The target is a response regulator receiver and ANTAR domain protein from Pseudomonadota. Its site poses a mixed chemical problem: a strand offers backbone groups that need hydrogen-bond partners, while the surrounding helices set nonpolar side chains beside charges of both signs. A 63-residue minibinder has to suit this patchwork with a single surface.

Target sequence: MLRVLLVNDTEKPIGELRMALSVQGYDILAEVATPHALLAAVEGQRPDVVIIDTESPSRDTLEQLAVMNTHAPRPVVMFTQDADQQLIRAAVGAGVTAYVVDGLAPAKLAPIIEAALARFAEESRLRQRLAEVEQKLSDRKLIDRAKGLLMDKRQMSEAAAYDTLRSQAMKQGAKLADIAKQIIAMADLLG

Starting binder: MTFKEAFKKLDATLIFTYKDKIYYSKDADEIKFGDDSLILKFKDGDEEIELDYSYAKVALVIV

In silico complex, binder last:
């Protein structure tokens, strides 16, 4: 059962969307009446998806979505009446996963939500994989620099410098890159 | 349902962000569907831009 945080960007109750979600078996955790409560609600309720129903998304709603996207990203489906291209661009930039114009067809609700969830999961996994690769490259650069410092300052072969880093990492229970950082920082201090 | 399946079933538009520009699938010069890929090609003067939904930031737009 998917857990939904429902956001009303107007003063009107969200009657038809709420009804359709309930009938199709979604668990509506809360209905947030103001965009200012969005991040707190997401962190407290931990929804699977955020669904926004509005005639036109306000600047304040888009700003709060951007804050949420930075601190506690979730897939966002926005149902709206506004097809303005600049507004769509702003919404996508704020982290909206699906922007749906022209009301709600009940038959489209589940496919849209499922598609948004699937894409968000894939995008999140790709982002994590990229971060891991970038960390490995950074670590290698640090290790190479530390080896060079040991070779220059201690008249070591490359193999001996690597063994020194590895031995120290084992003694400290630390990663090779952490030892490399220590060596680089010490060399910078000693000039 | 995947994003690629939703795109086809719902007759939706995909939006891609690339180098601070936004590209719409309906404006693509060519769309290629593979088993595990969806690739859009755009012509910008003499330059050809190729976007793969698997590796780009993308959102679904339904009008």
């Amino acid at each position: 059962m998917l857990r939904v945080l429902l956001v009303n960007d107007t003063e009107k109750p969200i009657g038809e969307l709420r009804m359709a979600l309930s009938v199709q078996g979604y668990d509506i955790l809360a209905e947030v009446a103001t965009p200012h409560a969005l991040l707190a609600a997401v962190e407290g309720q931990r929804p699977d998806v955020v669904i926004i129903d509005t005639e036109s998304p306000s600047r304040d709603t888009l700003e709060q979505l951007a804050v949420m996207n930075t601190h506690a990203p979730r897939p966002v489906v926005m149902f709206t009446q506004d097809a303005d291209q600049q507004l769509i661009r702003a919404a996508v930039g704020a982290g909206v996963t699906a922007y749906v114009v022209d009301g709600l067809a009940p038959a489209k609700l589940a496919p849209i939500i499922e598609a948004a969830l699937a894409r968000f999961a894939e995008e999140s996994r790709l982002r994590q994989r990229l971060a891991e690769v970038e960390q490995k490259l950074s670590d290698r650069k640090l290790i190479d620099r530390a080896k060079g410092l040991l070779m220059d300052k201690r008249q070591m072969s490359e193999a001996a410098a690597y063994d020194t880093l590895r031995s120290q990492a084992m003694k400290q229970g630390a990663k090779l890159a952490d030892i490399a950082k220590q060596i680089i920082a010490m060399a910078d201090l000693l000039g | 349902m995947t994003f690629k399946e939703a795109f086809k079933k719902l007759d939706a538009t995909l939006i891609f962000t690339y180098k601070d520009k936004i590209y719409y699938s309906k404006d693509a010069d060519e769309i290629k569907f593979g088993d595990d890929s969806l690739i859009l090609k755009f012509k910008d003067g003499d330059e050809e831009i190729e976007l793969d939904y698997s590796y780009a930031k993308v959102a679904l737009v339904i009008v």

All structures and effects on binding here are computed predictions, not measurements. Each mutant is made from, and compared with, the best design so far, called the working design. Residues numbered up to 63 are the binder's; higher numbers are the target's.

## Mutant 1

How does Y24S with I62F change affinity for the target?

Result: It probably raises it, and this becomes the working design. Ser24, in the binder's second strand, gives up the tyrosine's hydrogen bond and packing with target Gln85. Phe62, in the sixth strand, keeps the isoleucine's backbone bonds to Tyr99 and Val101 and its contact with Val100 and Ile112. Nearby, Val61 gains Tyr99 while Leu60 loses Ala98. These contacts do not explain the gain.

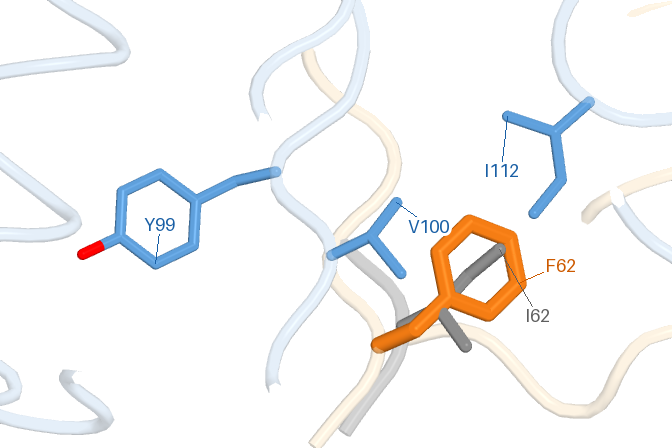
I62F with target Tyr99, Val100 and Ile112; the old side chain is gray, the new one orange and the target's residues blue. Throughout, dashed lines are the polar contacts of just the one model drawn; the description keeps to bonds found in a majority of the models.

## Mutant 2

Does F3Y with F62I leave the binder's affinity intact?

Result: No, predicted affinity drops. Phe3, in the first helix, rests against target Arg119, and tyrosine adds a polar hydroxyl to that ring. Position 62 returns to its original side chain. The mutant cannot be placed reliably on the target, and the two effects cannot be separated here.

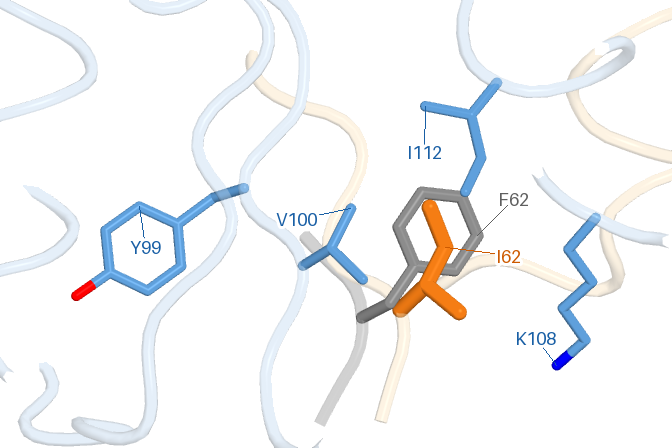
F62I with target Tyr99, Val100, Lys108 and Ile112.

## Mutant 3

What does K57R with L60I do to binding?

Result: It is predicted to weaken binding greatly. Lys57, in a loop, hydrogen-bonds to the backbone of target Gly93, and Leu60 pairs its backbone with Thr97 and Tyr99. Both swaps look conservative, yet no dependable complex emerges. Isoleucine branches closer to the backbone than leucine, which may disturb the strand pairing.

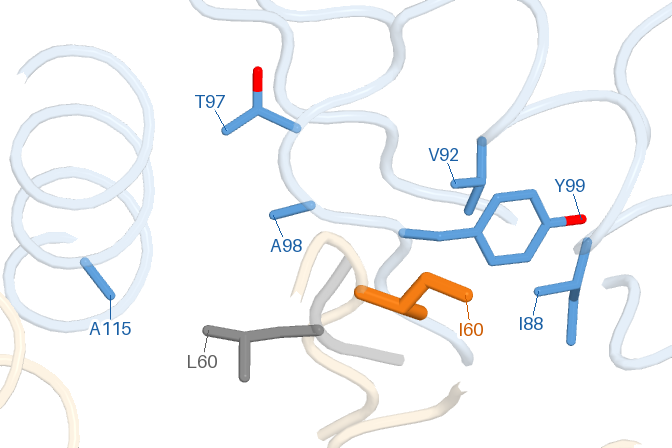
L60I with target Thr97, Ala98, Tyr99 and Ala115.

## Mutant 4

Is the effect of I15E with K57P on affinity positive, negative or null?

Result: Negative, by prediction. Glutamate puts a charge in the first strand, where Ile15 touches the nonpolar target Val92. Proline removes the amine that Lys57 offers to Gly93 and stiffens the loop. Either could be costly, and the binding position becomes uncertain.

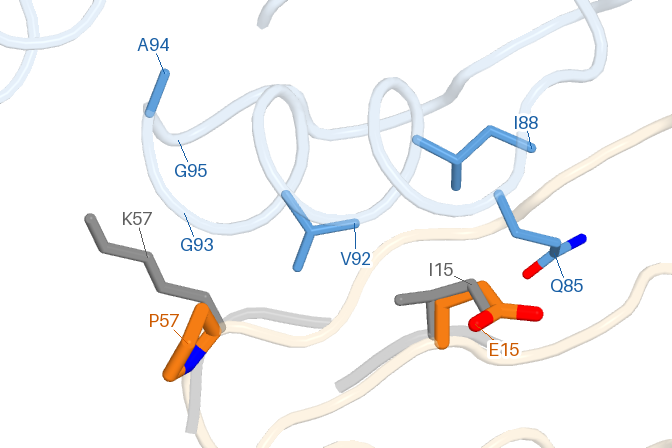
I15E and K57P with target Ile88, Val92 and Gly93.

## Mutant 5

Is the mutant with L10S, D36E, A56E and A59M a poorer binder than the working design?

Result: No, it is a better predicted binder, and all four mutations carry forward. In the sixth strand, Ala59 touches only target Val92 and Thr97, whereas Met59 spreads across Ile88, Ala91, Val92, Val96 and Tyr99. Its long, flexible side chain plausibly fills a nonpolar patch that alanine leaves open.

In the loops, Glu56 trades a backbone bond to Arg119 for a salt bridge with Arg127, although it lies against the like-charged Glu123. Glu36 reaches Leu126, where aspartate has no lasting contact. Ser10, in the first helix, loses leucine's contact with Lys108. The whole binder also shifts, so no single mutation can take the credit.

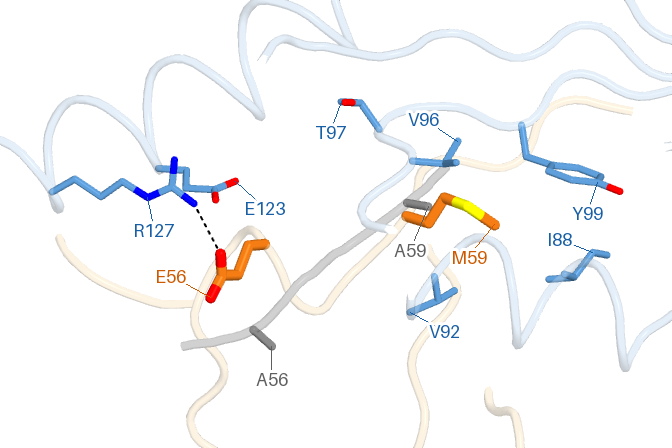
A59M and A56E with target Ile88, Val92, Val96, Tyr99, Glu123 and Arg127.

## Mutant 6

What is the expected binding outcome of F3Y, D11N, E36N and F62I together?

Result: Probably diminished binding. Tyr3 keeps target Arg119, exchanges Ala118 for Ala115 and makes a backbone hydrogen bond with Glu122. Asn11 loses the loop aspartate's faint contact with Lys108, while Asn36 and Ile62 keep their predecessors' partners. Lys9 even gains a salt bridge with Glu114, so the contacts give no clear cause.

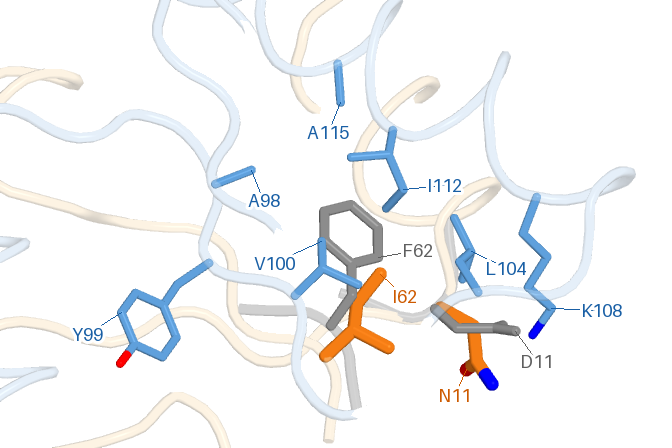
F62I and D11N with target Val100, Leu104, Lys108 and Ile112.

## Mutant 7

How does M59K with L60V change affinity for the target?

Result: It probably lowers it sharply. Lysine brings a charge to the nonpolar target patch under Met59. Valine is shorter than Leu60, which now lies against Ala98 and Ala115. No trustworthy complex is found, perhaps because both mutations undermine packing along the paired strand.

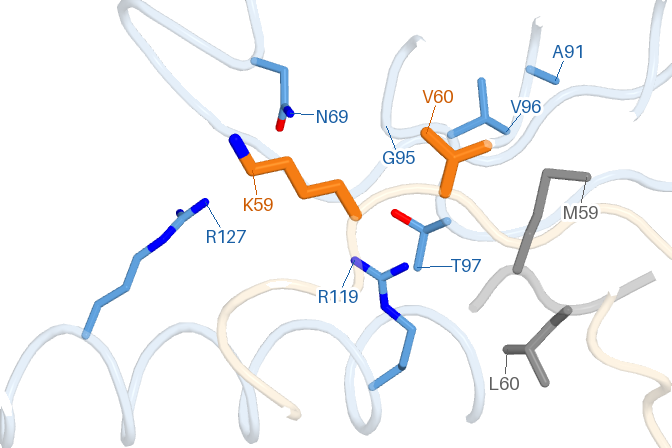
M59K and L60V, laid onto the earlier design's pose, with target Ala91, Val96, Thr97 and Arg119.

## Mutant 8

Does combining E36D, E56G, M59P and F62I leave affinity intact?

Result: No, predicted affinity falls steeply. Asp36 shortens the side chain that meets target Leu126, Gly56 removes the charge facing Arg127, and Ile62 trims the ring beside Val100. Pro59 replaces the wide-reaching methionine and, lacking a backbone NH, may distort the strand. The binder's placement is too uncertain to single out a cause.

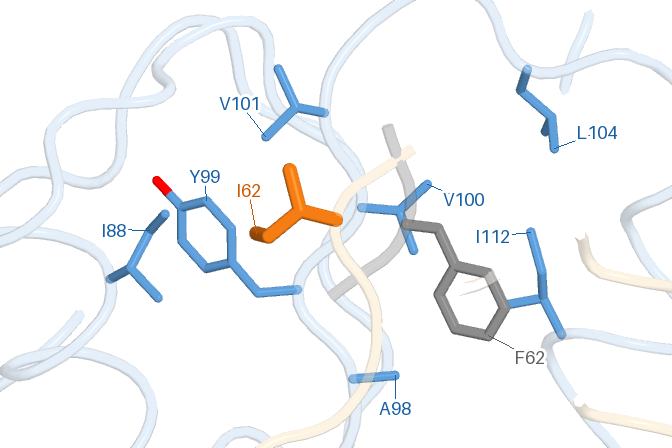
F62I with target Tyr99, Val100, Val101, Leu104 and Ile112.

## Mutant 9

What does F62I alone do to binding?

Result: It strengthens predicted binding and joins the working design. Ile62 keeps the backbone bonds to target Tyr99 and Val101 and the packing on Val100 and Ile112, and adds Leu104. Phe3 loses Glu122, but Ser10 gains Ile112, and Leu60 gains Ile112 and Ala116. In this background, the smaller side chain seems to let its neighbours settle closer. The losses in mutants 2, 6 and 8 may therefore stem from their other mutations, and the gain in mutant 1 may owe more to Y24S.

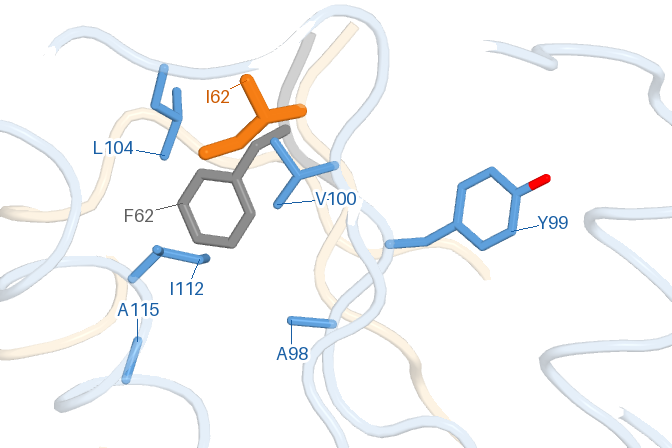
F62I with target Tyr99, Val100, Leu104 and Ile112.

## Mutant 10

Is the effect of K9I with E56Y on affinity positive, negative or null?

Result: Strongly negative in the prediction. Ile9, in the first helix, sits against target Pro111, which lysine only grazes. Tyr56 keeps a backbone bond to Arg119 but loses Glu123 and the salt bridge with Arg127. Tyr53 and Ser54 gain Leu126, while Leu60 loses Ile112 and Ile22 loses Gln85. The new contacts apparently cannot repay these losses.

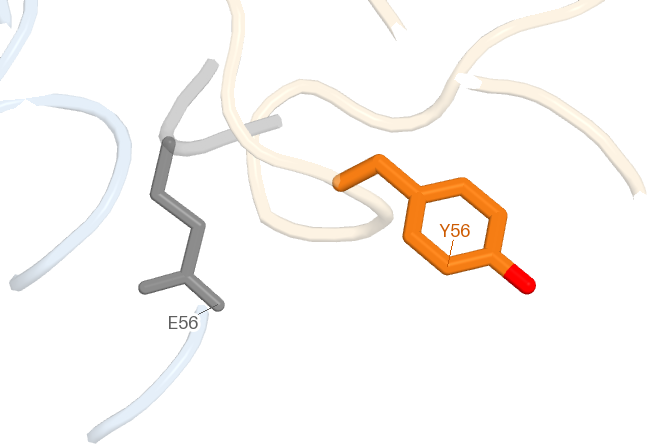
E56Y, with the old binder laid onto the new pose and no target residue close enough to be drawn.

## Mutant 11

Is the F3Y mutant a poorer binder than the working design?

Result: Yes, a much poorer one by prediction. Tyr3 touches target Ala118 and Arg119 just as phenylalanine does; elsewhere, Ser10 gains Pro111 and Leu60 loses Ala116. Such small changes hardly explain the drop. The hydroxyl may be awkward to accommodate against this helix, which would also fit mutants 2 and 6.

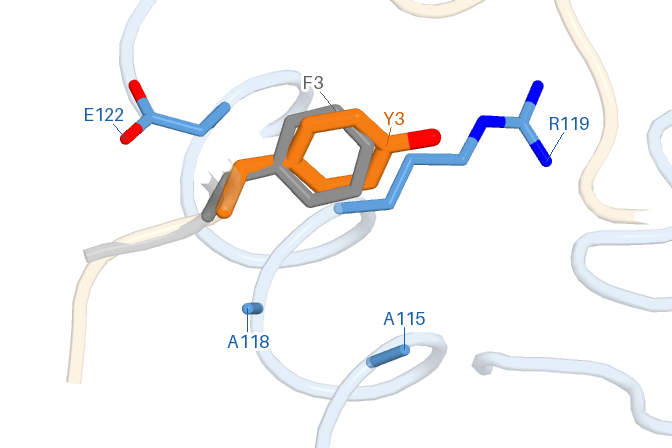
F3Y with target Ala115, Ala118, Arg119 and Glu122.

## Mutant 12

What is the expected binding outcome of S10M with L60M?

Result: Probably greatly diminished binding. Leu60 nests among target Ala98, Ile112, Ala115 and Ala116, and Ser10 also touches Ile112. Methionine is nonpolar, but lengthening both side chains may crowd this shared space. The mutant finds no convincing position on the target.

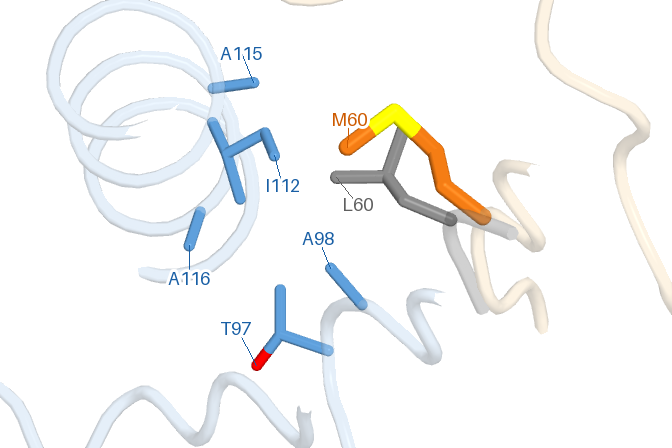
L60M with target Ala98, Ile112, Ala115 and Ala116.

## Mutant 13

How does E56A change affinity for the target?

Result: It probably lowers it by a wide margin. Alanine loses the salt bridge with target Arg127 and only brushes Val92, Arg119 and Glu123. Its neighbours let go too: Tyr55 of Glu122, Val58 of Arg119, and Leu60 of Ala116. Glutamate thus seems to help seat the whole loop, despite the nearby negative charge.

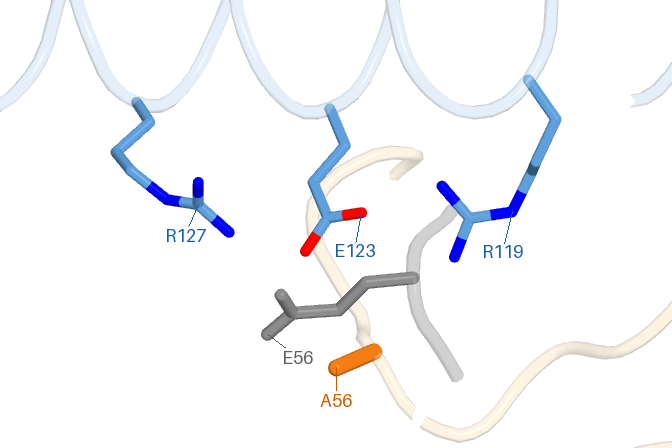
E56A with target Arg119, Glu123 and Arg127.

## Mutant 14

Does F3R with I62F leave affinity intact?

Result: No, a large drop is predicted. Arg3 puts a positive charge where phenylalanine lies against target Arg119, inviting repulsion. Phe62 undoes the favorable change of mutant 9 beside Val100, Leu104 and Ile112. Both may contribute, though no reliable complex shows how.

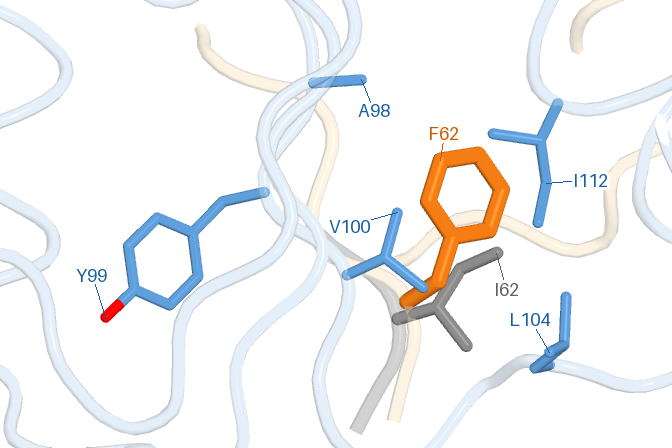
I62F with target Val100, Leu104 and Ile112.

## Mutant 15

What do M1L, F3R, A6W and V58E together do to binding?

Result: They are predicted to weaken it severely. Leu1 replaces a methionine that skims target Glu114 and Ala118, and Arg3 again brings like charges together. Trp6 needs far more room than the alanine that meets Ala115 from the first helix. Glu58 adds charge where the loop's backbone bonds to Arg119. With the binding position unresolved, crowding and repulsion remain only likely explanations.

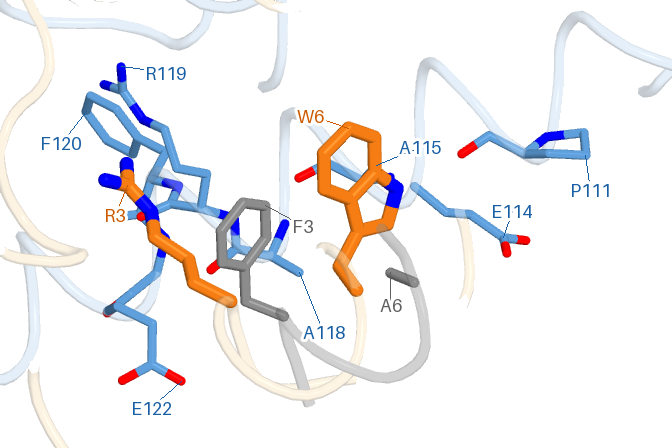
A6W and F3R, laid onto the earlier design's pose, with target Glu114, Ala115, Ala118 and Arg119.

## Mutant 16

Is the effect of F3V, D20E, Y55F and L60R on affinity positive, negative or null?

Result: Predicted to be strongly negative. Val3 removes the ring against target Ala118 and Arg119. Glu20 lengthens a loop residue bonded to Arg89, and Phe55 drops the hydroxyl from a ring beside Glu122. Arg60 forces a charge into leucine's nonpolar niche, a likely suspect, but no credible complex is available to check.

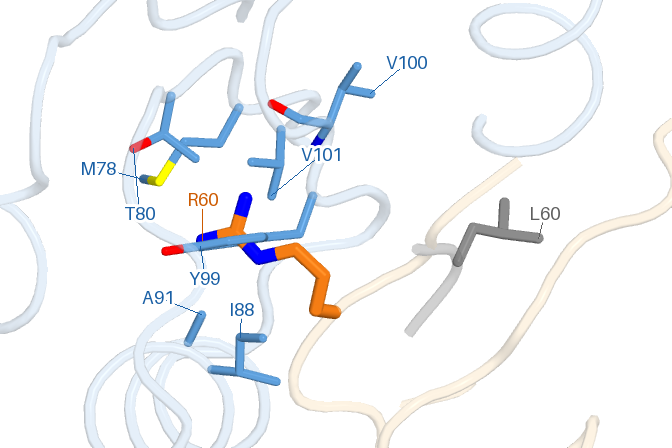
L60R, laid onto the earlier design's pose, with target Ile88, Ala91, Tyr99 and Val100.

## Mutant 17

Is the mutant with M1R and I15V a poorer binder than the working design?

Result: No, it is predicted to bind better, and both mutations are kept. At the binder's N-terminus, Arg1 turns methionine's glancing contact with target Glu114 into a salt bridge. Val15, like isoleucine, only skirts Ile88 and Val92. Asp20 gains a salt bridge with Arg89, while Glu56 loses its bridge with Arg127. The new charge pairs may explain the gain, though neither mutation is tested alone.

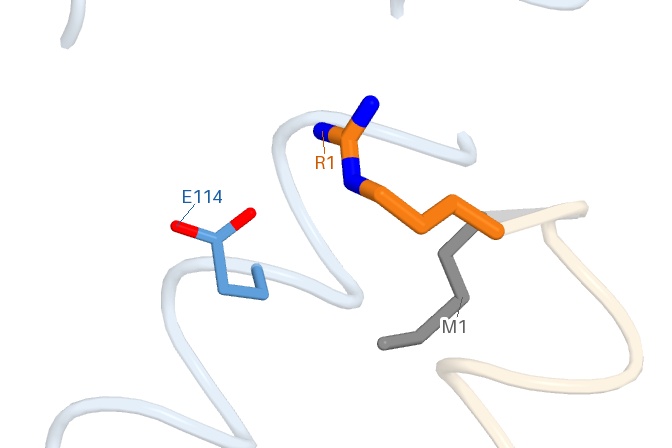
M1R with target Glu114.

## What this target wants

Mutant 17 is the best design overall, with a confidently modelled interface and far better predicted binding than the starting binder.

Final binder: RTFKEAFKKSDATLVFTYKDKIYSSKDADEIKFGDESLILKFKDGDEEIELDYSYEKVMLVIV

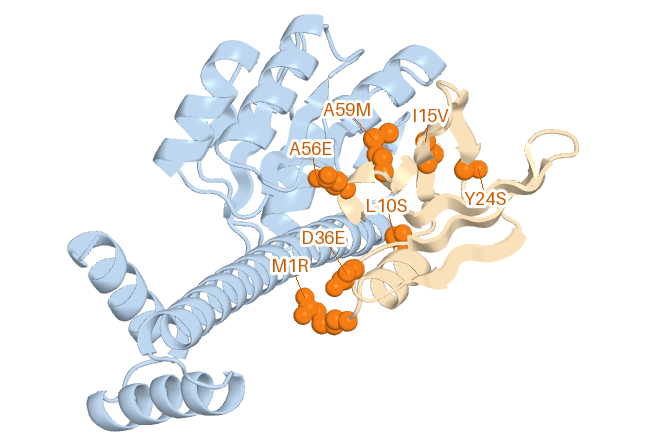
The whole final complex, with the target pale blue, the binder pale orange and side chains that differ from the start as orange spheres.

The predictions favor a binder strand whose backbone pairs with target Thr97, Tyr99 and Val101, with closely fitted nonpolar side chains. Met59 covers the patch around Ile88, Val92 and Tyr99. Leu60 sits among Ala98, Ile112, Ala115 and Ala116, and Ile62 suits Val100 and Leu104 better than phenylalanine does in the later designs. Every mutant that replaces Leu60 fares much worse, although each carries other mutations too.

On the binder's helix, the predictions favor Phe3 against Ala118 and Arg119, and the best design keeps small residues at positions 6 and 10. At the rim it pairs opposite charges: Arg1 with Glu114, Asp11 with Lys108, and Asp20 with Arg89. Glutamate is preferred over alanine at 56, even though its bridge to Arg127 does not survive.

The predictions argue most directly against tyrosine at 3 and alanine at 56. With less certainty, they also discourage arginine at 3, added bulk at 6 or 10, proline at 57 or 59, and any charge at 59 or 60.